Student: The target is a glycosyl hydrolase family 92 domain-containing protein from Bacteroidota: MFHPVFSFYDYALTFNQGQFTMANEPSLHIPYLYNYAGQPWKTQKLVRALLHEWFRNDLMGVPGDEDGGGLSSFVAFSSMGFYPVTPGKPVYSIGSPLFTNVKIHLANGKIFEVEAKNASGENKYIQSATLNGKPLDVPVLSHSDLMNGAKLVLVMGNRANQSWGAHQKP

The starting minibinder is: MILLLLALLLSDDGDDIESIDLTYGDKQFRIIFAREEDDDKKRPFLKFVIIFDKNGKIIRTIS

The predicted pose of the binder on its target:
């Protein structure tokens, strides 16, 4: 039985044409590492590129029971604009949403919303963000904020904003 | 979109999610999850995907 994580990493490596598969396969959180290195615009670019290649390569032709876990969760979360990088840690890393609006209706009756103003194929870079109306300048969401219901607003543009989310906060 | 359906089926790890509303282009999607009641399998499953046109009219329901 194949492992979906292997399929995604093999695809991601061949995306760069001619690269060897390493002895240790990359993990699904590697695209999000730029958020932790003070370079969130690179996460935004890479995540969108991977989603674009994922669209091209067969999800349109597969009847939808590739329930393999990690890879599918990466696509689902990343399309909504955030991803739980470390399982078991109560945080999500912000990427670049594919949808202009997402509303998650939680079992507790609360709603978590992502509004990606101007999001498009060209507008993949975050220009500014608010969480519940307050400026957000780190590329991270807490699980608590998600589960208590919140509204994340991202203003998207076609050029990297290298100052957004690039500094650690005390 | 098949990607949308696959992504949502595979995100059923979220036992805390009842439904998701999405906007892509001029289309809106509503994904609704359900749980088996009396058989008590806690795992949610996809019940409906509802697709709306730009005017808010339902154009397709997938179950």
């Amino acid at each position: 039985m194949f492992h979906p994580v292997f399929s995604f990493y093999d695809y991601a490596l061949t995306f760069n044409q001619g690269q060897f598969t390493m002895a240790n396969e990359p993990s699904l959180h590697i695209p999000y590492l730029y958020n932790y290195a003070g370079q969130p615009w690179k996460t935004q670019k890479l995540v969108r590129a991977l989603l674009h290649e994922w669209f091209r390569n067969d999800l349109m032709g597969v009847p939808g029971d590739e329930d393999g876990g990690g890879l599918s969760s990466f696509v689902a979360f990343s399309s909504m604009g955030f991803y739980p990088v470390t399982p078991g840690k109560p945080v999500y890393s912000i990427g670049s949403p594919l949808f202009t609006n997402v509303k998650i209706h939680l079992a507790n009756g609360k709603i978590f919303e992502v509004e990606a103003k101007n999001a498009s194929g060209e507008n993949k870079y975050i220009q500014s963000a608010t969480l519940n109306g307050k400026p957000l300048d780190v590329p991270v969401l807490s699980h608590s904020d998600l589960m208590n219901g919140a509204k994340l607003v991202l203003v998207m543009g076609n050029r990297a904003n290298q100052s957004w989310g690039a500094h650690q906060k005390p | 979109m098949i990607l949308l359906l696959l992504a949502l089926l595979l995100s059923d790890d979220g036992d805390d999610i009842e439904s998701i509303d999405l906007t892509y282009g001029d289309k809106q999607f509503r994904i609704i999850f359900a749980r088996e009641e009396d058989d008590d399998k806690k795992r949610p499953f996809l019940k409906f995907v509802i697709i709306f046109d730009k005017n808010g009219k339902i154009i397709r329901t997938i179950s």

All structures and binding changes here are computed, not measured.

What does L3I+L10F+S19A do? Binder helix residue Leu3 has no steady contact, Leu10 grazes target Asp67, and strand residue Ser19 makes a backbone hydrogen bond with target His105.

Tutor: Predicted binding is unchanged. In a shifted pose, Ile3 meets target Phe99, Phe10 meets Phe8, Tyr11, Phe77 and Met80, and Ala19 adds packing on His105. Binder Ile20 loses target Ile104, perhaps offsetting these additions.

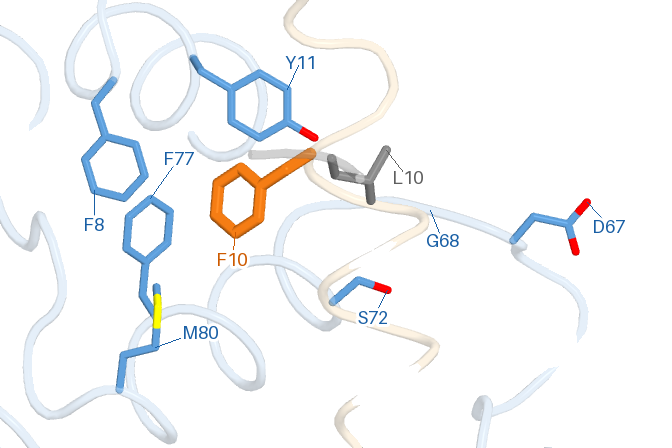
L10F near target Phe8, Tyr11, Phe77 and Met80, with the old side chain gray, the new orange and target residues blue. Dashes in these pictures mark polar contacts in a single prediction; the text goes by what most predictions agree on, which may be fewer bonds.

Student: And L10M+S19A, at two of those positions?

Tutor: The pair is predicted to be tolerated. Met10 finds no steady partner, while Ala19 keeps the backbone bond and packs on target His105.

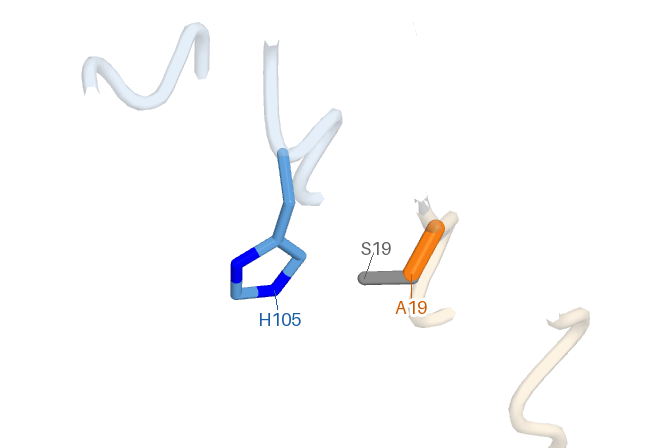
S19A beside target His105.

Student: What about D21G+Y24I? In the binder's strand, Asp21 bonds to target Lys103 through the backbone and also to His105, while Tyr24 rests on Leu98 and Phe99.

Tutor: That brings a large predicted loss, with no reliable pose. Glycine may loosen the strand, and isoleucine lacks the ring's broad surface; either could be responsible.

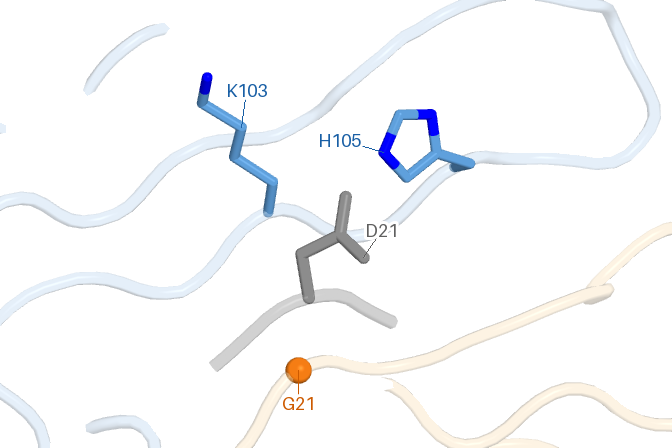
D21G laid onto the earlier pose, with target Lys103 and His105.

Student: L3A+L22E changes the binder's free Leu3 and its strand residue Leu22, which lies against target Phe99 and Val102.

Tutor: Predicted binding stays level, though the pose differs. Ala3 remains free. Glu22 keeps both contacts, probably through its methylenes, and hydrogen-bonds to target Tyr9.

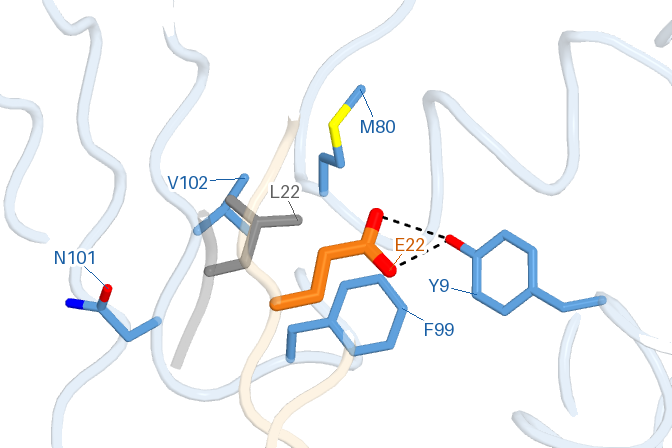
L22E with target Tyr9, Phe99 and Val102, the old binder laid onto the new pose.

Student: How does L6V+E18D fare? Binder Leu6 has no steady partner; Glu18 pairs with target His105 through the backbone and touches Ala107.

Tutor: It is predicted to be tolerated. Val6 stays free, and Asp18 keeps both contacts, suggesting length matters little there. The pose shifts, bringing binder Leu4 to target Trp54 and binder Leu5 to Phe99.

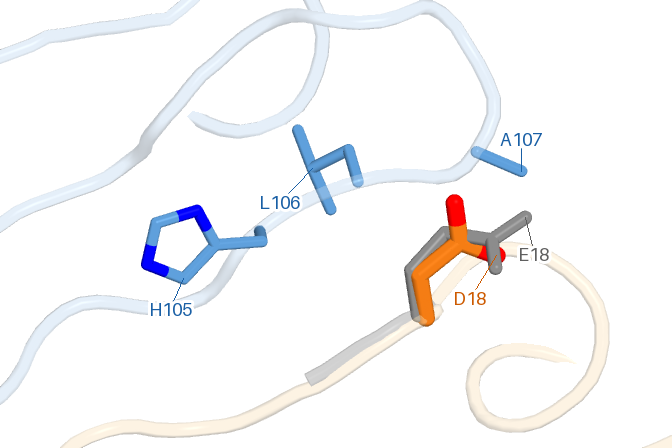
E18D beside target His105, Leu106 and Ala107.

Student: And I17K+T23H? Binder loop residue Ile17 contacts target Ile104, while strand residue Thr23 hydrogen-bonds with Thr100 and Asn101.

Tutor: This mutant is computed to be strongly unfavorable, and its placement is uncertain. Lysine may bring charge to a hydrophobic contact, or histidine may disturb the strand pairing.

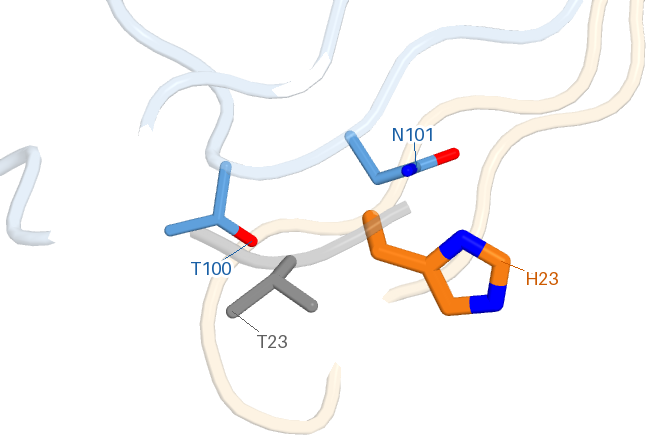
T23H with target Thr100 and Asn101.

Student: What of S11M, at a binder helix position without steady contact?

Tutor: There is no predicted gain or loss. Met11 also finds no partner, although a shift brings binder Leu6 to target Met80 and binder Leu9 to Phe77.

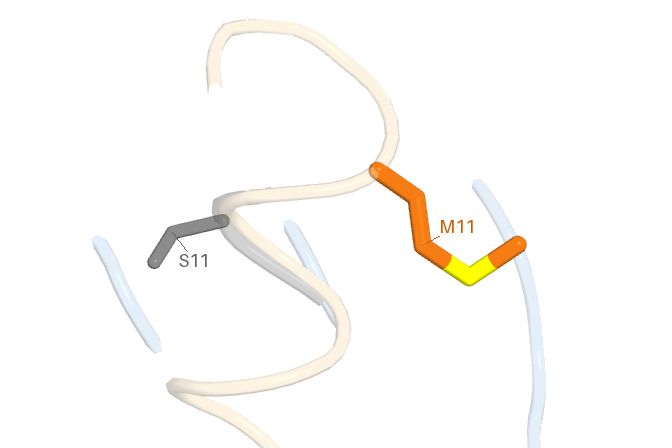
S11M, the old binder laid onto the new pose, with no target residue close enough to draw.

Student: L4M+S19E+Y24V replaces the binder's free Leu4, Ser19 beside target His105, and Tyr24 on target Leu98 and Phe99.

Tutor: Predicted binding is sharply reduced, and no dependable pose emerges. Losing the ring is again a suspect, but the other edits could contribute.

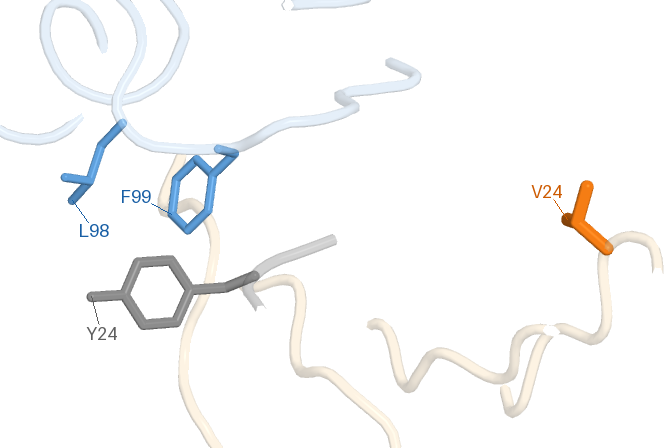
Y24V laid onto the earlier pose, with target Leu98 and Phe99.

Student: What happens with I17P+D21N, at the binder positions touching target Ile104, Lys103 and His105?

Tutor: It is predicted to be damaging. Both new residues keep the old contacts, and in a shifted pose binder Asp15 replaces Asp16 against target Met147. The contacts don't explain the loss.

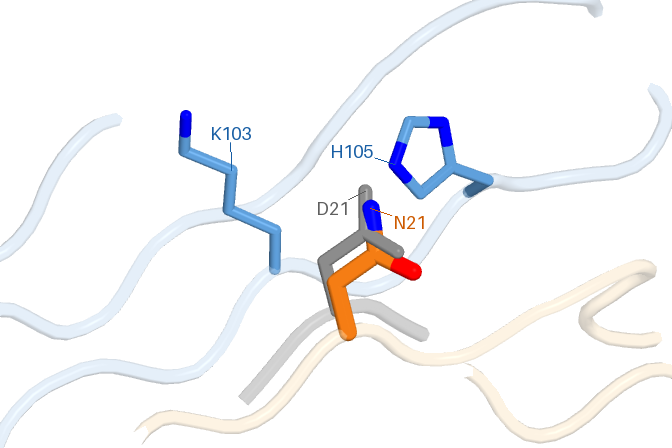
D21N with target Lys103 and His105, the old binder laid onto the new pose.

Student: And D12E+E18A+Y24I? Binder loop residue Asp12 is free, Glu18 meets target His105 and Ala107, and Tyr24 meets Leu98 and Phe99.

Tutor: The result is a predicted loss, in a different pose. Glu12 only brushes target Ala107, Ala18 loses its contacts, and Ile24 keeps just Phe99. Both ends of the binder's strand seem less well anchored.

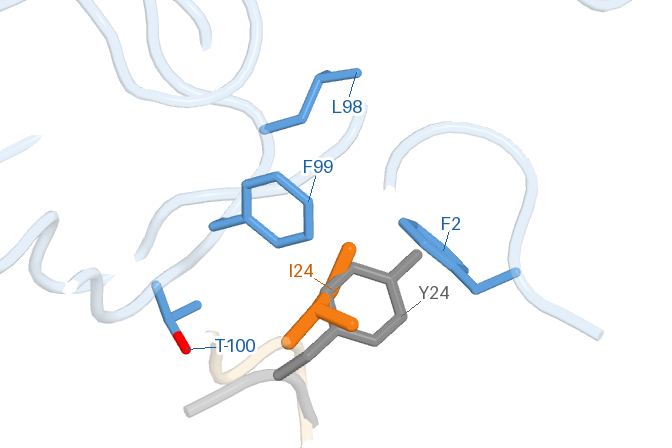
Y24I near target Leu98, Phe99 and Thr100.

Student: What about L6I alone, where the binder's leucine has no steady partner?

Tutor: It is predicted to be advantageous and becomes the current lead. The pose shifts: Ile6 packs on target Ala76 and Phe99, and binder Leu9 reaches Phe77. Isoleucine may fit this hydrophobic patch through both branching and length, since the shorter valine made no steady contact.

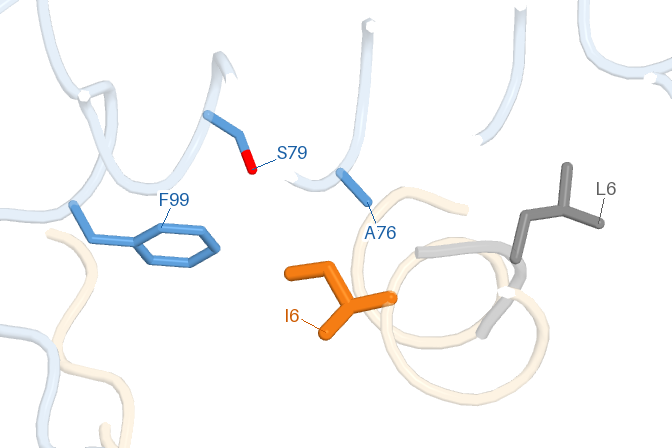
L6I with target Ala76, Ser79 and Phe99, the old binder laid onto the new pose.

Student: On that lead, what does L10F+I17V+E18D do? Binder Leu10 now grazes target Phe77 and Met80, Ile17 touches Ile104, and Glu18 meets His105, Leu106 and Ala107.

Tutor: Predicted binding is improved, and all three edits carry forward. Phe10 packs on target Met80, Val17 keeps Ile104, and Asp18 gives up only Leu106. Binder Leu3, Leu5 and Ile6 gain target Phe99, Ser72 and Met80, respectively. The helix may sit more snugly, though no single edit can be credited.

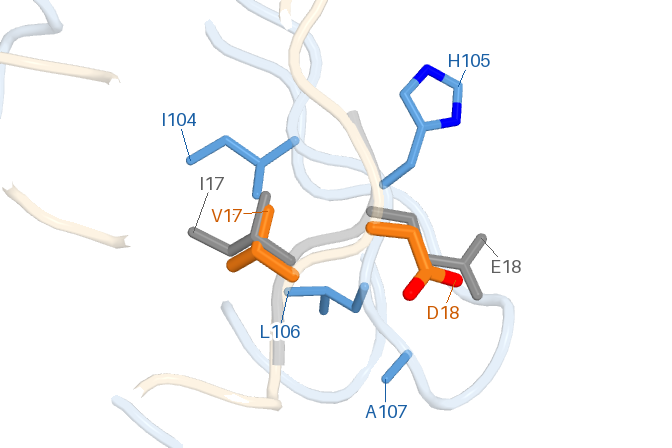
E18D and I17V along target Ile104, His105, Leu106 and Ala107.

Student: And M1D+S19A? Binder Met1 skims target Val62, and Ser19 has its backbone bond with target His105.

Tutor: The pair is computed to be favorable, making it the current lead. Asp1 skims target Met60, Ala19 adds packing on His105, and binder Leu3 leaves Phe99. Alanine's methyl may help, but earlier mutants containing it were neutral, so Asp1 or the changed background could matter.

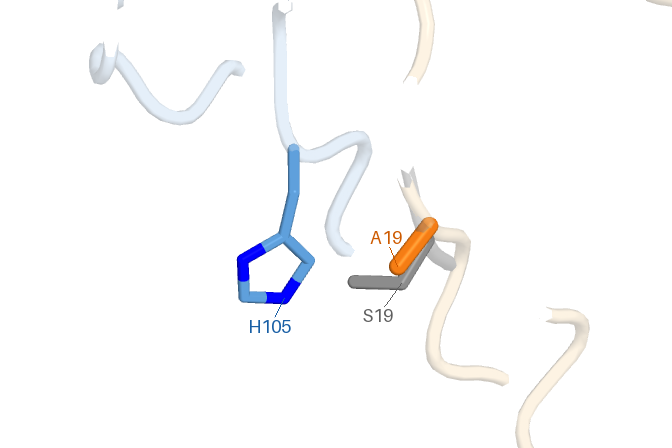
S19A next to target His105.

Student: L9V+R35Y changes binder Leu9, against target Ser73, Ala76 and Phe77, and Arg35, uninvolved on the second strand.

Tutor: Predicted binding is reduced. Tyr35 stays free, Val9 adds target Ser72, and binder Phe10 and Ile20 gain contacts. However, binder Ile2 loses target Val75 and Ser79, and binder Asp16 loses Met147. The shorter valine may unseat the start of the helix.

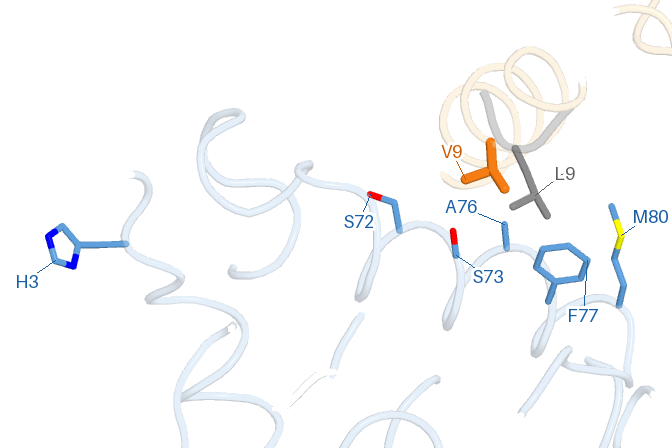
L9V among target Ser72, Ser73, Ala76 and Phe77.

Student: How about I2T+K27S? Binder Ile2 nestles among target Phe55, Val75, Ser79 and Phe99; Lys27, on the second strand, has no steady contact.

Tutor: That is predicted to be severely damaging. The pose shifts, Thr2 retains only target Phe55 and Phe99, and Ser27 is free. A smaller, polar residue probably suits this greasy pocket poorly, though it is not tested alone.

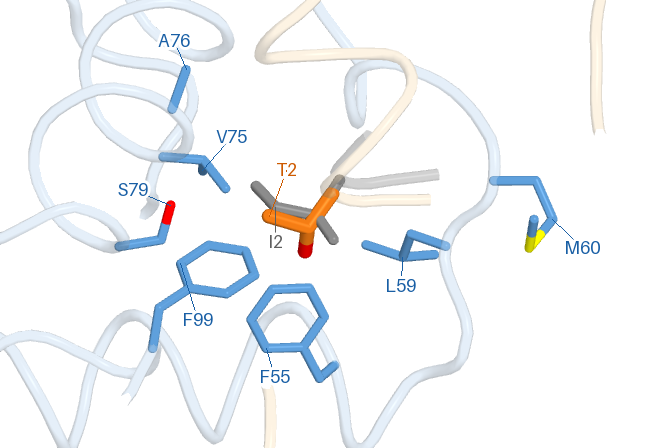
I2T with target Phe55, Val75, Ser79 and Phe99.

Student: And D1T+D21S? Binder Asp1 skims target Met60, and Asp21 bonds to target Lys103 and His105.

Tutor: This is computed to be unfavorable. Thr1 packs on target Met60 and binder Phe10 gains Phe8, but Ser21 keeps only the backbone bond to Lys103. Losing the His105 bond may cost something; since the Asn21 mutant kept it and still suffered, charge might matter too.

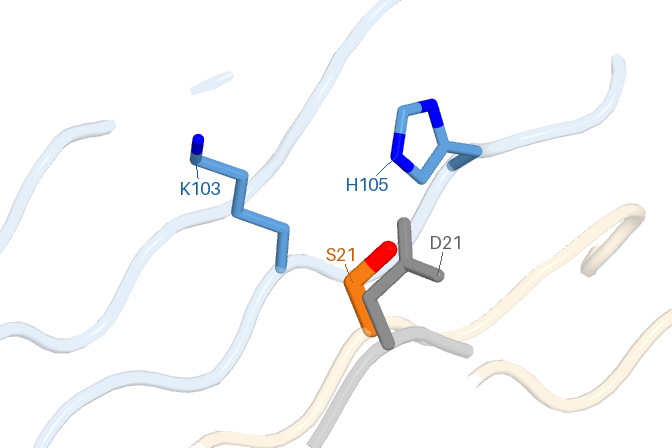
D21S beside target Lys103 and His105.

Student: What does D16P+P44R do? Binder loop residue Asp16 makes a backbone bond with target Ala107 and touches Met147; Pro44, on the third strand, is free.

Tutor: It gives a predicted gain, and both edits stay. Pro16 keeps both contacts, while Arg44 merely brushes target Ala107. Proline might stiffen the loop, or its removal might help the third strand; the contacts leave this open.

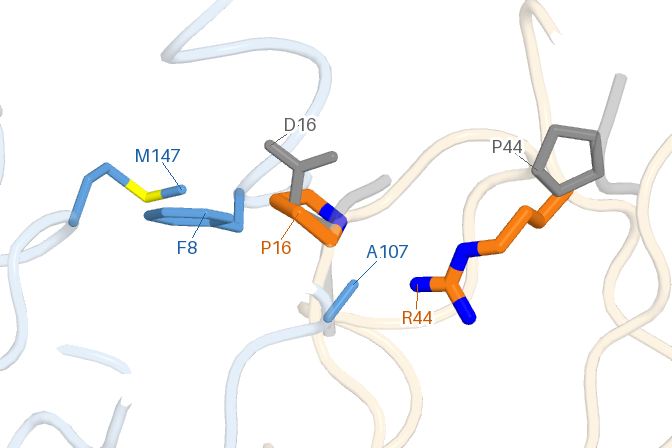
D16P and P44R with target Phe8, Ala107 and Met147.

Student: Which design is best overall?

Tutor: This one, combining M1D+L6I+L10F+D16P+I17V+E18D+S19A+P44R, with a confidently modelled interface and predicted binding far above the start: DILLLIALLFSDDGDPVDAIDLTYGDKQFRIIFAREEDDDKKRRFLKFVIIFDKNGKIIRTIS

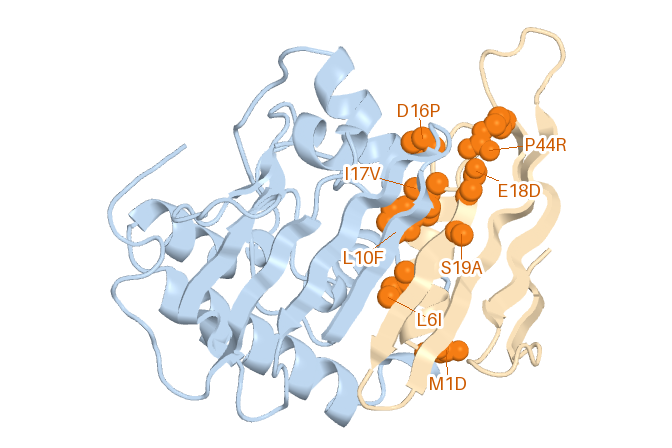
The final complex, target pale blue and binder pale orange, with side chains that differ from the start as orange spheres.

Student: What does this target want from a binder?

Tutor: The predictions favor a hydrophobic helix beside a paired strand. Binder Ile2, Leu5, Ile6, Leu9 and Phe10 cover target Trp54, Phe55, the helix from Ser72 to Met80, and Phe99, with Ile6 the only gain traced to one edit.

Binder residues 16 to 23 form backbone bonds along target Thr100 to Ala107. Here the predictions favor Pro16 against target Met147, aliphatic residues at 17 and 20 against Ile104, Ala19 and Asp21 beside His105, and Thr23 at Asn101. Binder Tyr24 covers target Leu98 and Phe99, while positions 3, 11 and 22 allow some variation.

They argue against a polar residue at binder position 2, a shorter one at 9, lysine or proline at 17, and replacing Asp21, Thr23 or Tyr24, although each warning comes from mutants with several edits.